User: The target is ThiS, a thiamine biosynthesis protein from Planctomycetota. Where does this nanobody sit on it?

Target: MLSLTINGKKREFAAGLIKATLSSLLDELGINHATIVAEVDGEIIKRQDFDETKLSSGQRIELVRFVGGG

Starting nanobody: QLQLQESGPGLVKPSETLSLTCTVSGGSVTNRRAVWSWIRQPPGKGLEWIGHIYYDGDTEYNPSLENRVTISVDTSKNQFSLKLSSVTAADTAVYYCARINPRARGYDEYDYRGQGTLVTVSS

This is the structural model for those sequences.
């Protein structure tokens, strides 16, 4: 069981459903990797590092879409 | 308070390079939680993301522009810059520098934004 706080909301994932990387989380959420900035436990994660960023239960993840009409 | 201000020529000739600088005050361009962005709005159109630069100098660019865009940071002047080469009339827009807010949560994804500067591409 992988338990994460994503944009301030707790989410739980069965261990067999994702690879426990930031890339696999974004894929599970249906999010285009090229449209967001990600922060894990207060650290900015560059898009080039999404595939290599492993996730652990209890982490806080912030995802923000930077493409839009603000 | 953090403030961002765009500077650079307001008129650029076709085929030349558009060059803008964003001066950051009240904060540091090397803040490791900061992502520094260039965006633009052509007349009568929506905002278009150009690219952004991370605290350590790595960049990500809009694929439609990546062949013509360079974003860089000058830590000694606390500035980051945009160069857009081979401009055409389609590049006429109001250009903004901004900081991406990773904790937007229903607020503007850019928590600090410059006033914007109009750049016109014309003969």
């Amino acid at each position: 069981m992988l338990s994460l706080t994503i944009n301030g909301k707790k989410r739980e994932f069965a261990a067999g459903l994702i690879k426990a990387t930031l890339s696999s989380l974004l894929d599970e959420l249906g999010i285009n990797h090229a449209t967001i900035v990600a922060e894990v436990d207060g650290e900015i994660i560059k898009r080039q590092d999404f595939d290599e960023t492993k996730l652990s239960s209890g982490q806080r993840i912030e995802l923000v879409r930077f493409v839009g009409g603000g | 308070q953090l403030q961002l201000q765009e500077s650079g020529p307001g008129l650029v000739k076709p085929s030349e390079t558009l060059s803008l600088t964003c001066t950051v005050s009240g904060g540091s361009v090397t803040n490791r939680r900061a992502v520094w962005s260039w965006i633009r709005q052509p007349p009568g159109k929506g905002l278009e993301w150009i690219g952004h630069i991370y605290y350590d100098g790595d960049t990500e660019y809009n694929p439609s522009l990546e062949n013509r865009v360079t974003i860089s940071v000058d830590t000694s002047k606390n500035q980051f810059s945009l160069k857009l080469s081979s401009v055409t009339a389609a590049d006429t827009a109001v250009y903004y520098c901004a900081r991406i807010n990773p904790r937007a949560r229903g607020y503007d994804e850019y928590d600090y934004r410059g006033q914007g500067t109009l750049v016109t591409v014309s003969s």

Expert: It covers nonpolar ThiS residues, including Val37, Ile44 and Phe66, and charged ones such as Glu39, Lys46, Arg47 and Glu62. All structures and binding outcomes here are computed, not measured. Numbering runs sequentially along each chain, without an antibody scheme.

User: With that as the working design, what do R32K and R105F do?

Expert: Predicted binding is weaker. In CDR1, Arg32 only grazes target Ile44, whereas CDR3's Arg105 lies against target Asn7 and forms a salt bridge with Glu62. Phenylalanine cannot keep that bridge, a possible cause, though the mutant has no reliable pose.

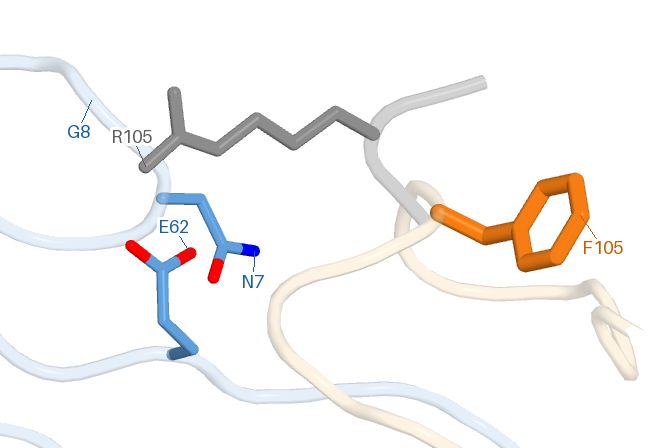
R105F overlaid on the earlier pose near target Asn7 and Glu62, with the old side chain gray, the new orange and target residues blue. These views use one predicted model apiece and draw its polar contacts as dashes; the text counts only contacts that most of the models share.

User: And P102H with E109L?

Expert: These make predicted binding far weaker. Beforehand, Pro102 rests on target Glu39 and Ile44, and Glu109 on target Arg65 and Phe66. The mutant cannot be placed confidently, and neither CDR3 substitution can be singled out.

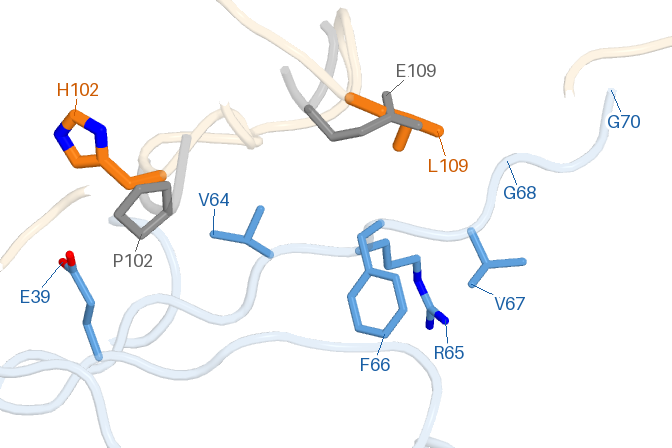
P102H and E109L near target Glu39, Arg65 and Phe66.

User: What about V35W and E60W?

Expert: Predicted binding is much weaker. Val35 normally meets target Ile44, while CDR2's Glu60 hydrogen-bonds to the backbone of target Arg47. Two tryptophans may be too bulky, although their placement is uncertain.

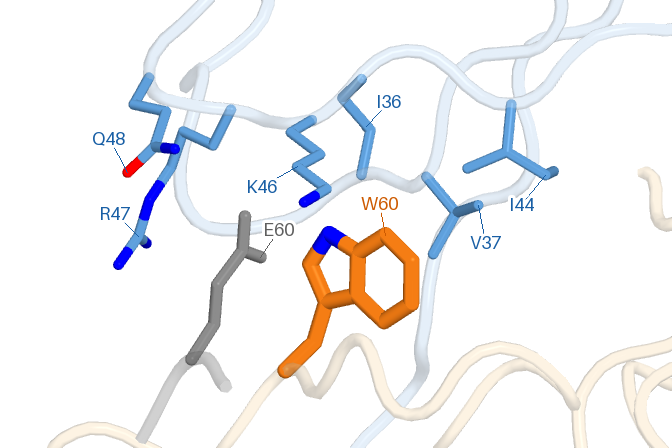
E60W near target Lys46, Arg47 and Gln48.

User: P102K alone?

Expert: This single substitution gives far weaker predicted binding and no dependable pose. Proline's compact ring probably fits against target Ile44 while constraining CDR3. A flexible lysine apparently cannot replace it, even with acidic target Glu39 nearby.

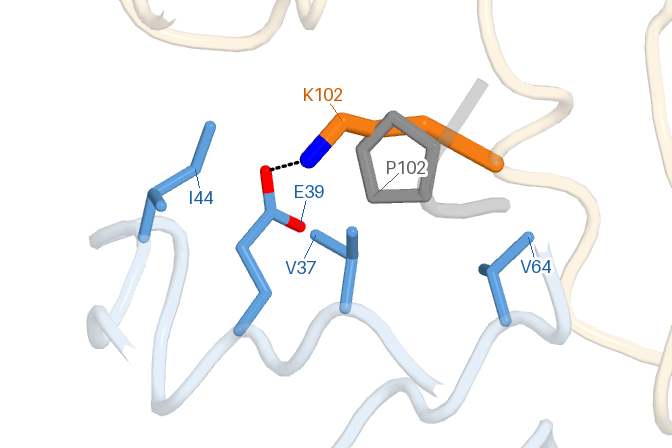
P102K near target Glu39 and Ile44.

User: Y54G with P102R?

Expert: Again, predicted binding is far weaker, with the pose unresolved. Glycine removes the ring that Tyr54 lays on target Ile44 and Lys46, while arginine replaces the compact proline. Either could contribute.

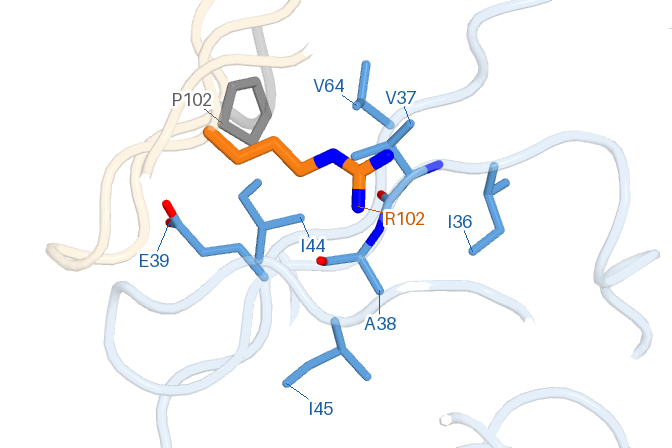
P102R overlaid on the earlier pose near target Glu39 and Ile44.

User: How do H52P and Y54D fare?

Expert: The mutant is predicted to bind much more weakly. It loses the CDR2 rings that cover target Phe66, Ile44 and Lys46. Proline might also distort the backbone, but no trustworthy pose is available to check.

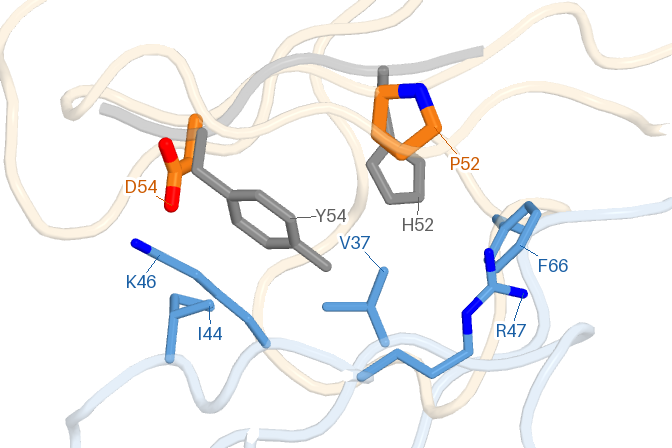
H52P and Y54D overlaid on the earlier pose near target Ile44, Lys46 and Phe66.

User: I100D and N101V?

Expert: Far weaker binding is predicted. Ile100 sits against target Val37 and Phe66, while Asn101 only skims target Val64. The new contacts are uncertain, but burying aspartate's charge on that nonpolar patch is probably costly.

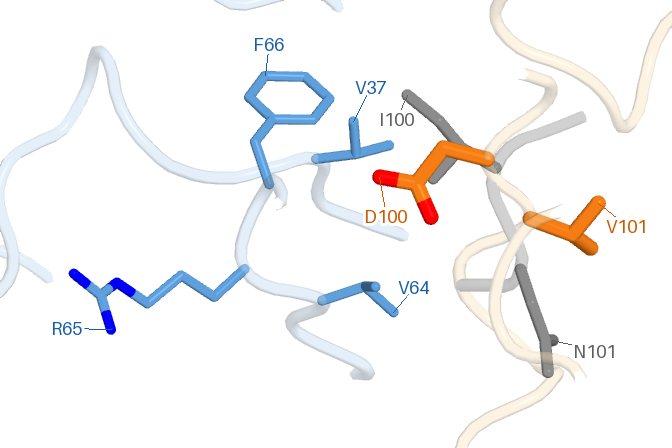
I100D and N101V near target Val37, Val64 and Phe66.

User: R33Q with R105T?

Expert: Predicted binding is about the same, so the working design stays. Position 33 remains in light contact. Thr105 gives up target Asn7 and the Glu62 salt bridge, while Ile100 gains target Val64. That bridge thus looks dispensable, so its loss alone probably doesn't explain the R32K/R105F result.

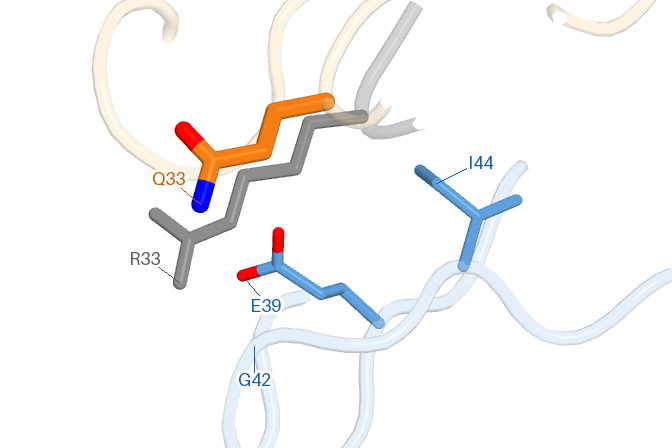
R33Q near target Glu39, Gly42 and Ile44.

User: Y54D and E109Y?

Expert: Predicted binding becomes much weaker, and the pose is unreliable. Both original side chains lean on ThiS. Every mutant lacking Tyr54 fares badly, suggesting its ring matters, though each carries a second substitution.

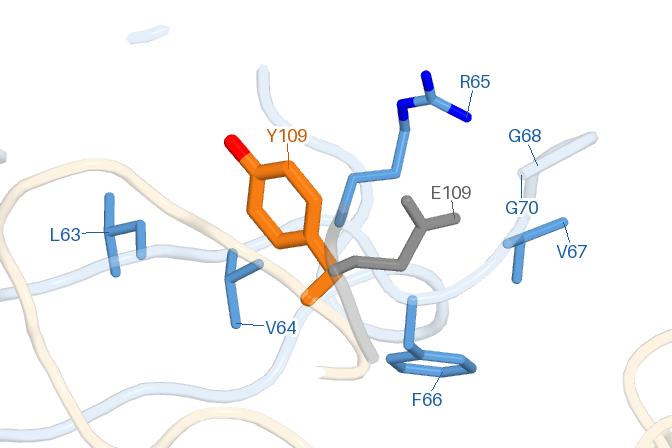
E109Y overlaid on the earlier pose near target Arg65 and Phe66.

User: What does I100L do?

Expert: Predicted binding is stronger, and this becomes the working design. Leucine keeps target Val37 and Phe66 and adds Val64. Branching farther from the backbone seems to suit this patch, even though the nanobody's Glu109 and Tyr110 lose packing and its Arg103 approaches the like-charged target Arg60.

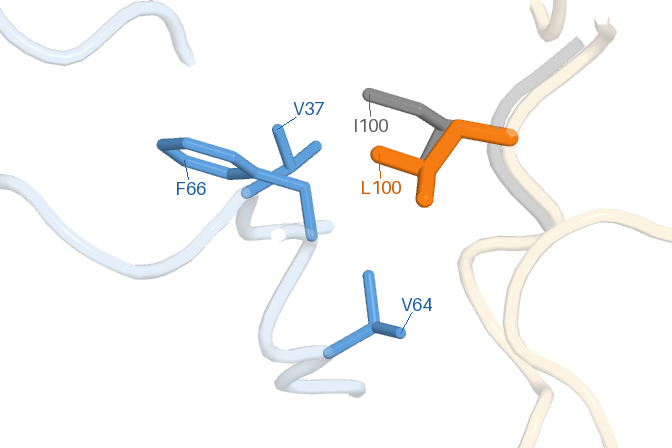
I100L near target Val37, Val64 and Phe66.

User: From there, E60I and E109K?

Expert: The pair weakens predicted binding. Lys109 gains packing on target Val64 and Phe66 and a hydrogen bond to the Arg65 backbone. However, Ile60 cannot hydrogen-bond to target Arg47, and the nanobody's Asp58, Leu100 and Pro102 also lose contacts. The losses apparently outweigh the gains.

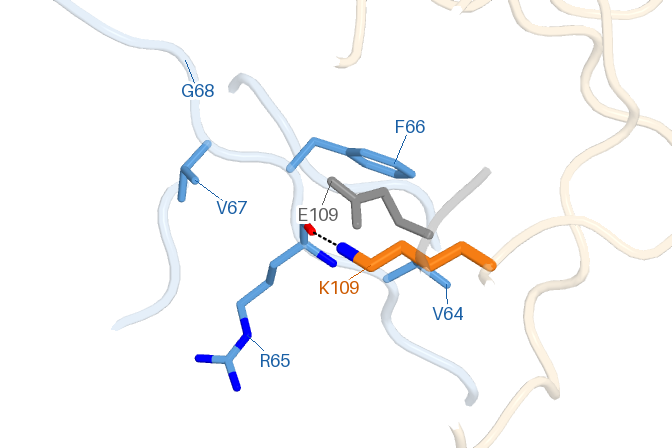
E109K near target Val64, Arg65 and Phe66.

User: A34V with E109G?

Expert: Predicted binding is far stronger, and both join the working design. Val34 newly brushes target Ile44, and Gly109, like the glutamate, touches ThiS only lightly. Arg103 gains packing on target Glu39, while Val35 loses it on target Ile44. These small shifts don't explain so large a gain.

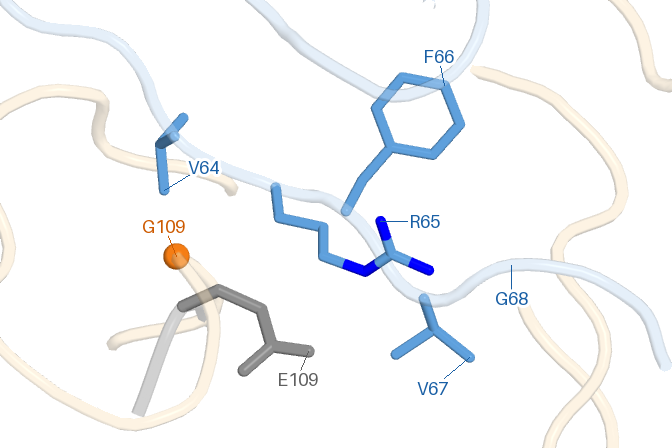
E109G near target Val64, Arg65 and Phe66.

User: V34Y and E60Q?

Expert: This mutant has weaker predicted binding. Tyrosine, like valine, merely grazes target Ile44. Gln60 loses the hydrogen bond to target Arg47's backbone, and a salt bridge from Arg33 to target Glu39 disappears. Either loss may matter.

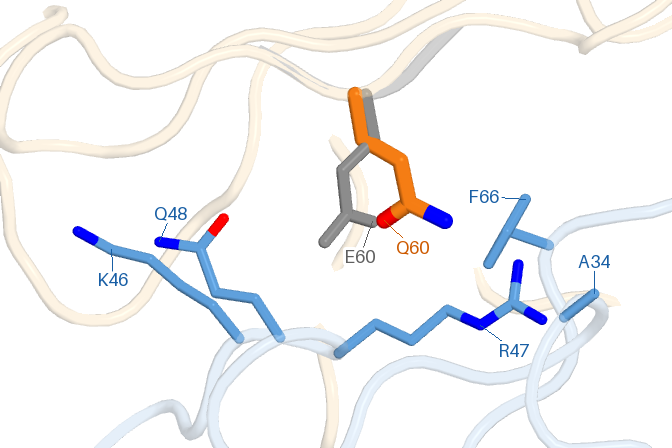
E60Q near target Ala34, Arg47 and Phe66.

User: D56K and Y107E?

Expert: Stronger binding is predicted, so both are carried forward. Lys56 gives up aspartate's salt bridge with target Lys46 and brushes target Glu43, while Glu107 makes slight contact with target Arg65. Val35 regains packing on target Ile44 as Arg103 loses it on target Glu39. Both new side chains approach opposite charges, which may help.

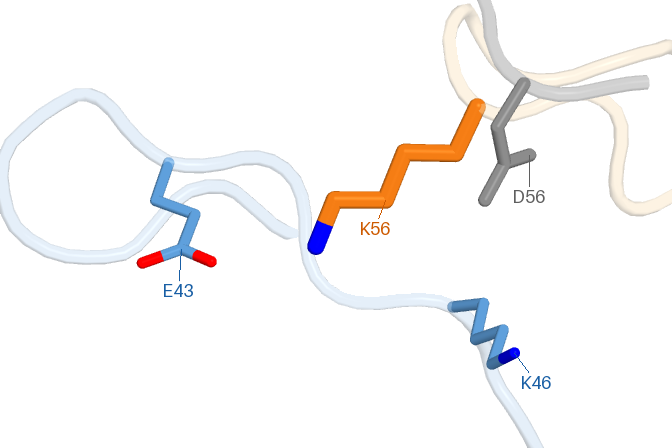
D56K near target Glu43 and Lys46.

User: D58Q with A104F?

Expert: Predicted binding is essentially unchanged, and neither is kept. Gln58 still lies against target Lys46 without the salt bridge, suggesting the charge is optional. Phe104, like alanine, hardly reaches target Val64.

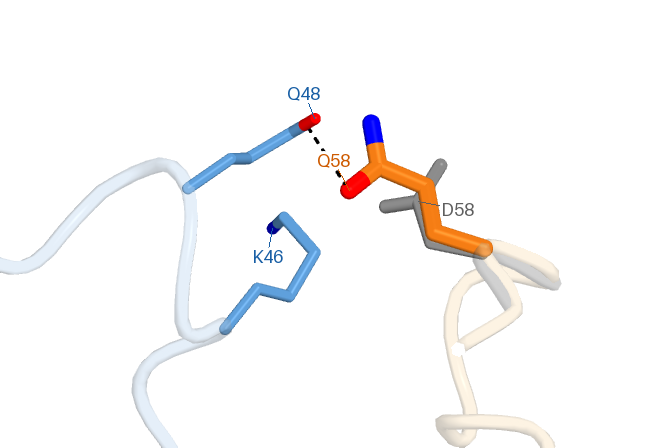
D58Q near target Lys46 and Gln48.

User: E60D and L100I?

Expert: Together they give weaker predicted binding. The shorter Asp60 trades the backbone hydrogen bond for a salt bridge with target Arg47, and Ile100 loses target Val64, consistent with the earlier preference for leucine. Tyr110 also loses its hydrogen bond to target Phe66. New contacts from the nanobody's Val35 and Trp49 evidently don't compensate.

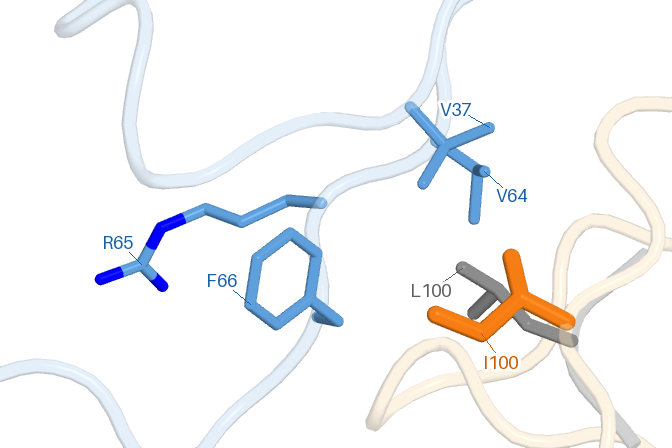
L100I near target Val37, Val64 and Phe66.

User: E60N and Y110M?

Expert: Predicted binding is far weaker. Glu60 and Tyr110 rest on target Arg47 and Phe66, respectively, and hydrogen-bond to their backbones. Asparagine may be too short and methionine lacks the hydroxyl, but the mutant has no reliable pose.

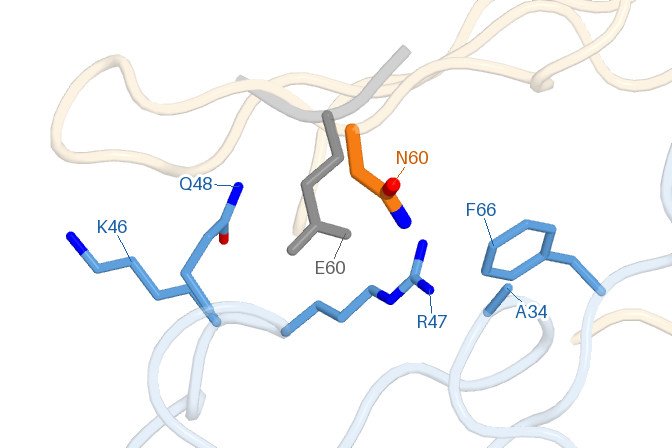
E60N near target Lys46, Arg47 and Gln48.

User: Which design comes out best overall?

Expert: The working design carrying A34V, D56K, I100L, Y107E and E109G. Its predicted binding is far stronger than the starting nanobody's, and its interface is confidently modelled.

Final nanobody: QLQLQESGPGLVKPSETLSLTCTVSGGSVTNRRVVWSWIRQPPGKGLEWIGHIYYKGDTEYNPSLENRVTISVDTSKNQFSLKLSSVTAADTAVYYCARLNPRARGEDGYDYRGQGTLVTVSS

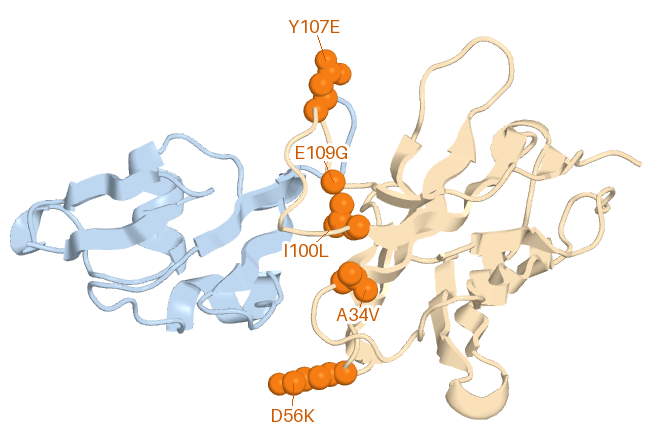
The final complex, with ThiS pale blue, the nanobody pale orange and side chains that differ from the start as orange spheres.

User: So what does ThiS want from a binder?

Expert: The predictions favor a closely fitted nonpolar core: leucine at 100 against target Val37, Val64 and Phe66, and proline at 102 against target Glu39 and Ile44. Single substitutions support both.

Paired substitutions give less certain support for rings at 52 and 54, covering target Phe66, Ile44 and Lys46, and for Glu60 and Tyr110 hydrogen-bonding to the target backbone. The predictions also favor Lys56 with Glu107, and Val34 with Gly109, whose backbone hydrogen-bonds to that of target Arg65 in the final complex. Salt bridges from positions 56, 58 and 105 appear negotiable.

They argue against charge at 100, large side chains at 102, tryptophans at 35 and 60 together, and replacing Glu60, since every mutant that does so has weaker predicted binding.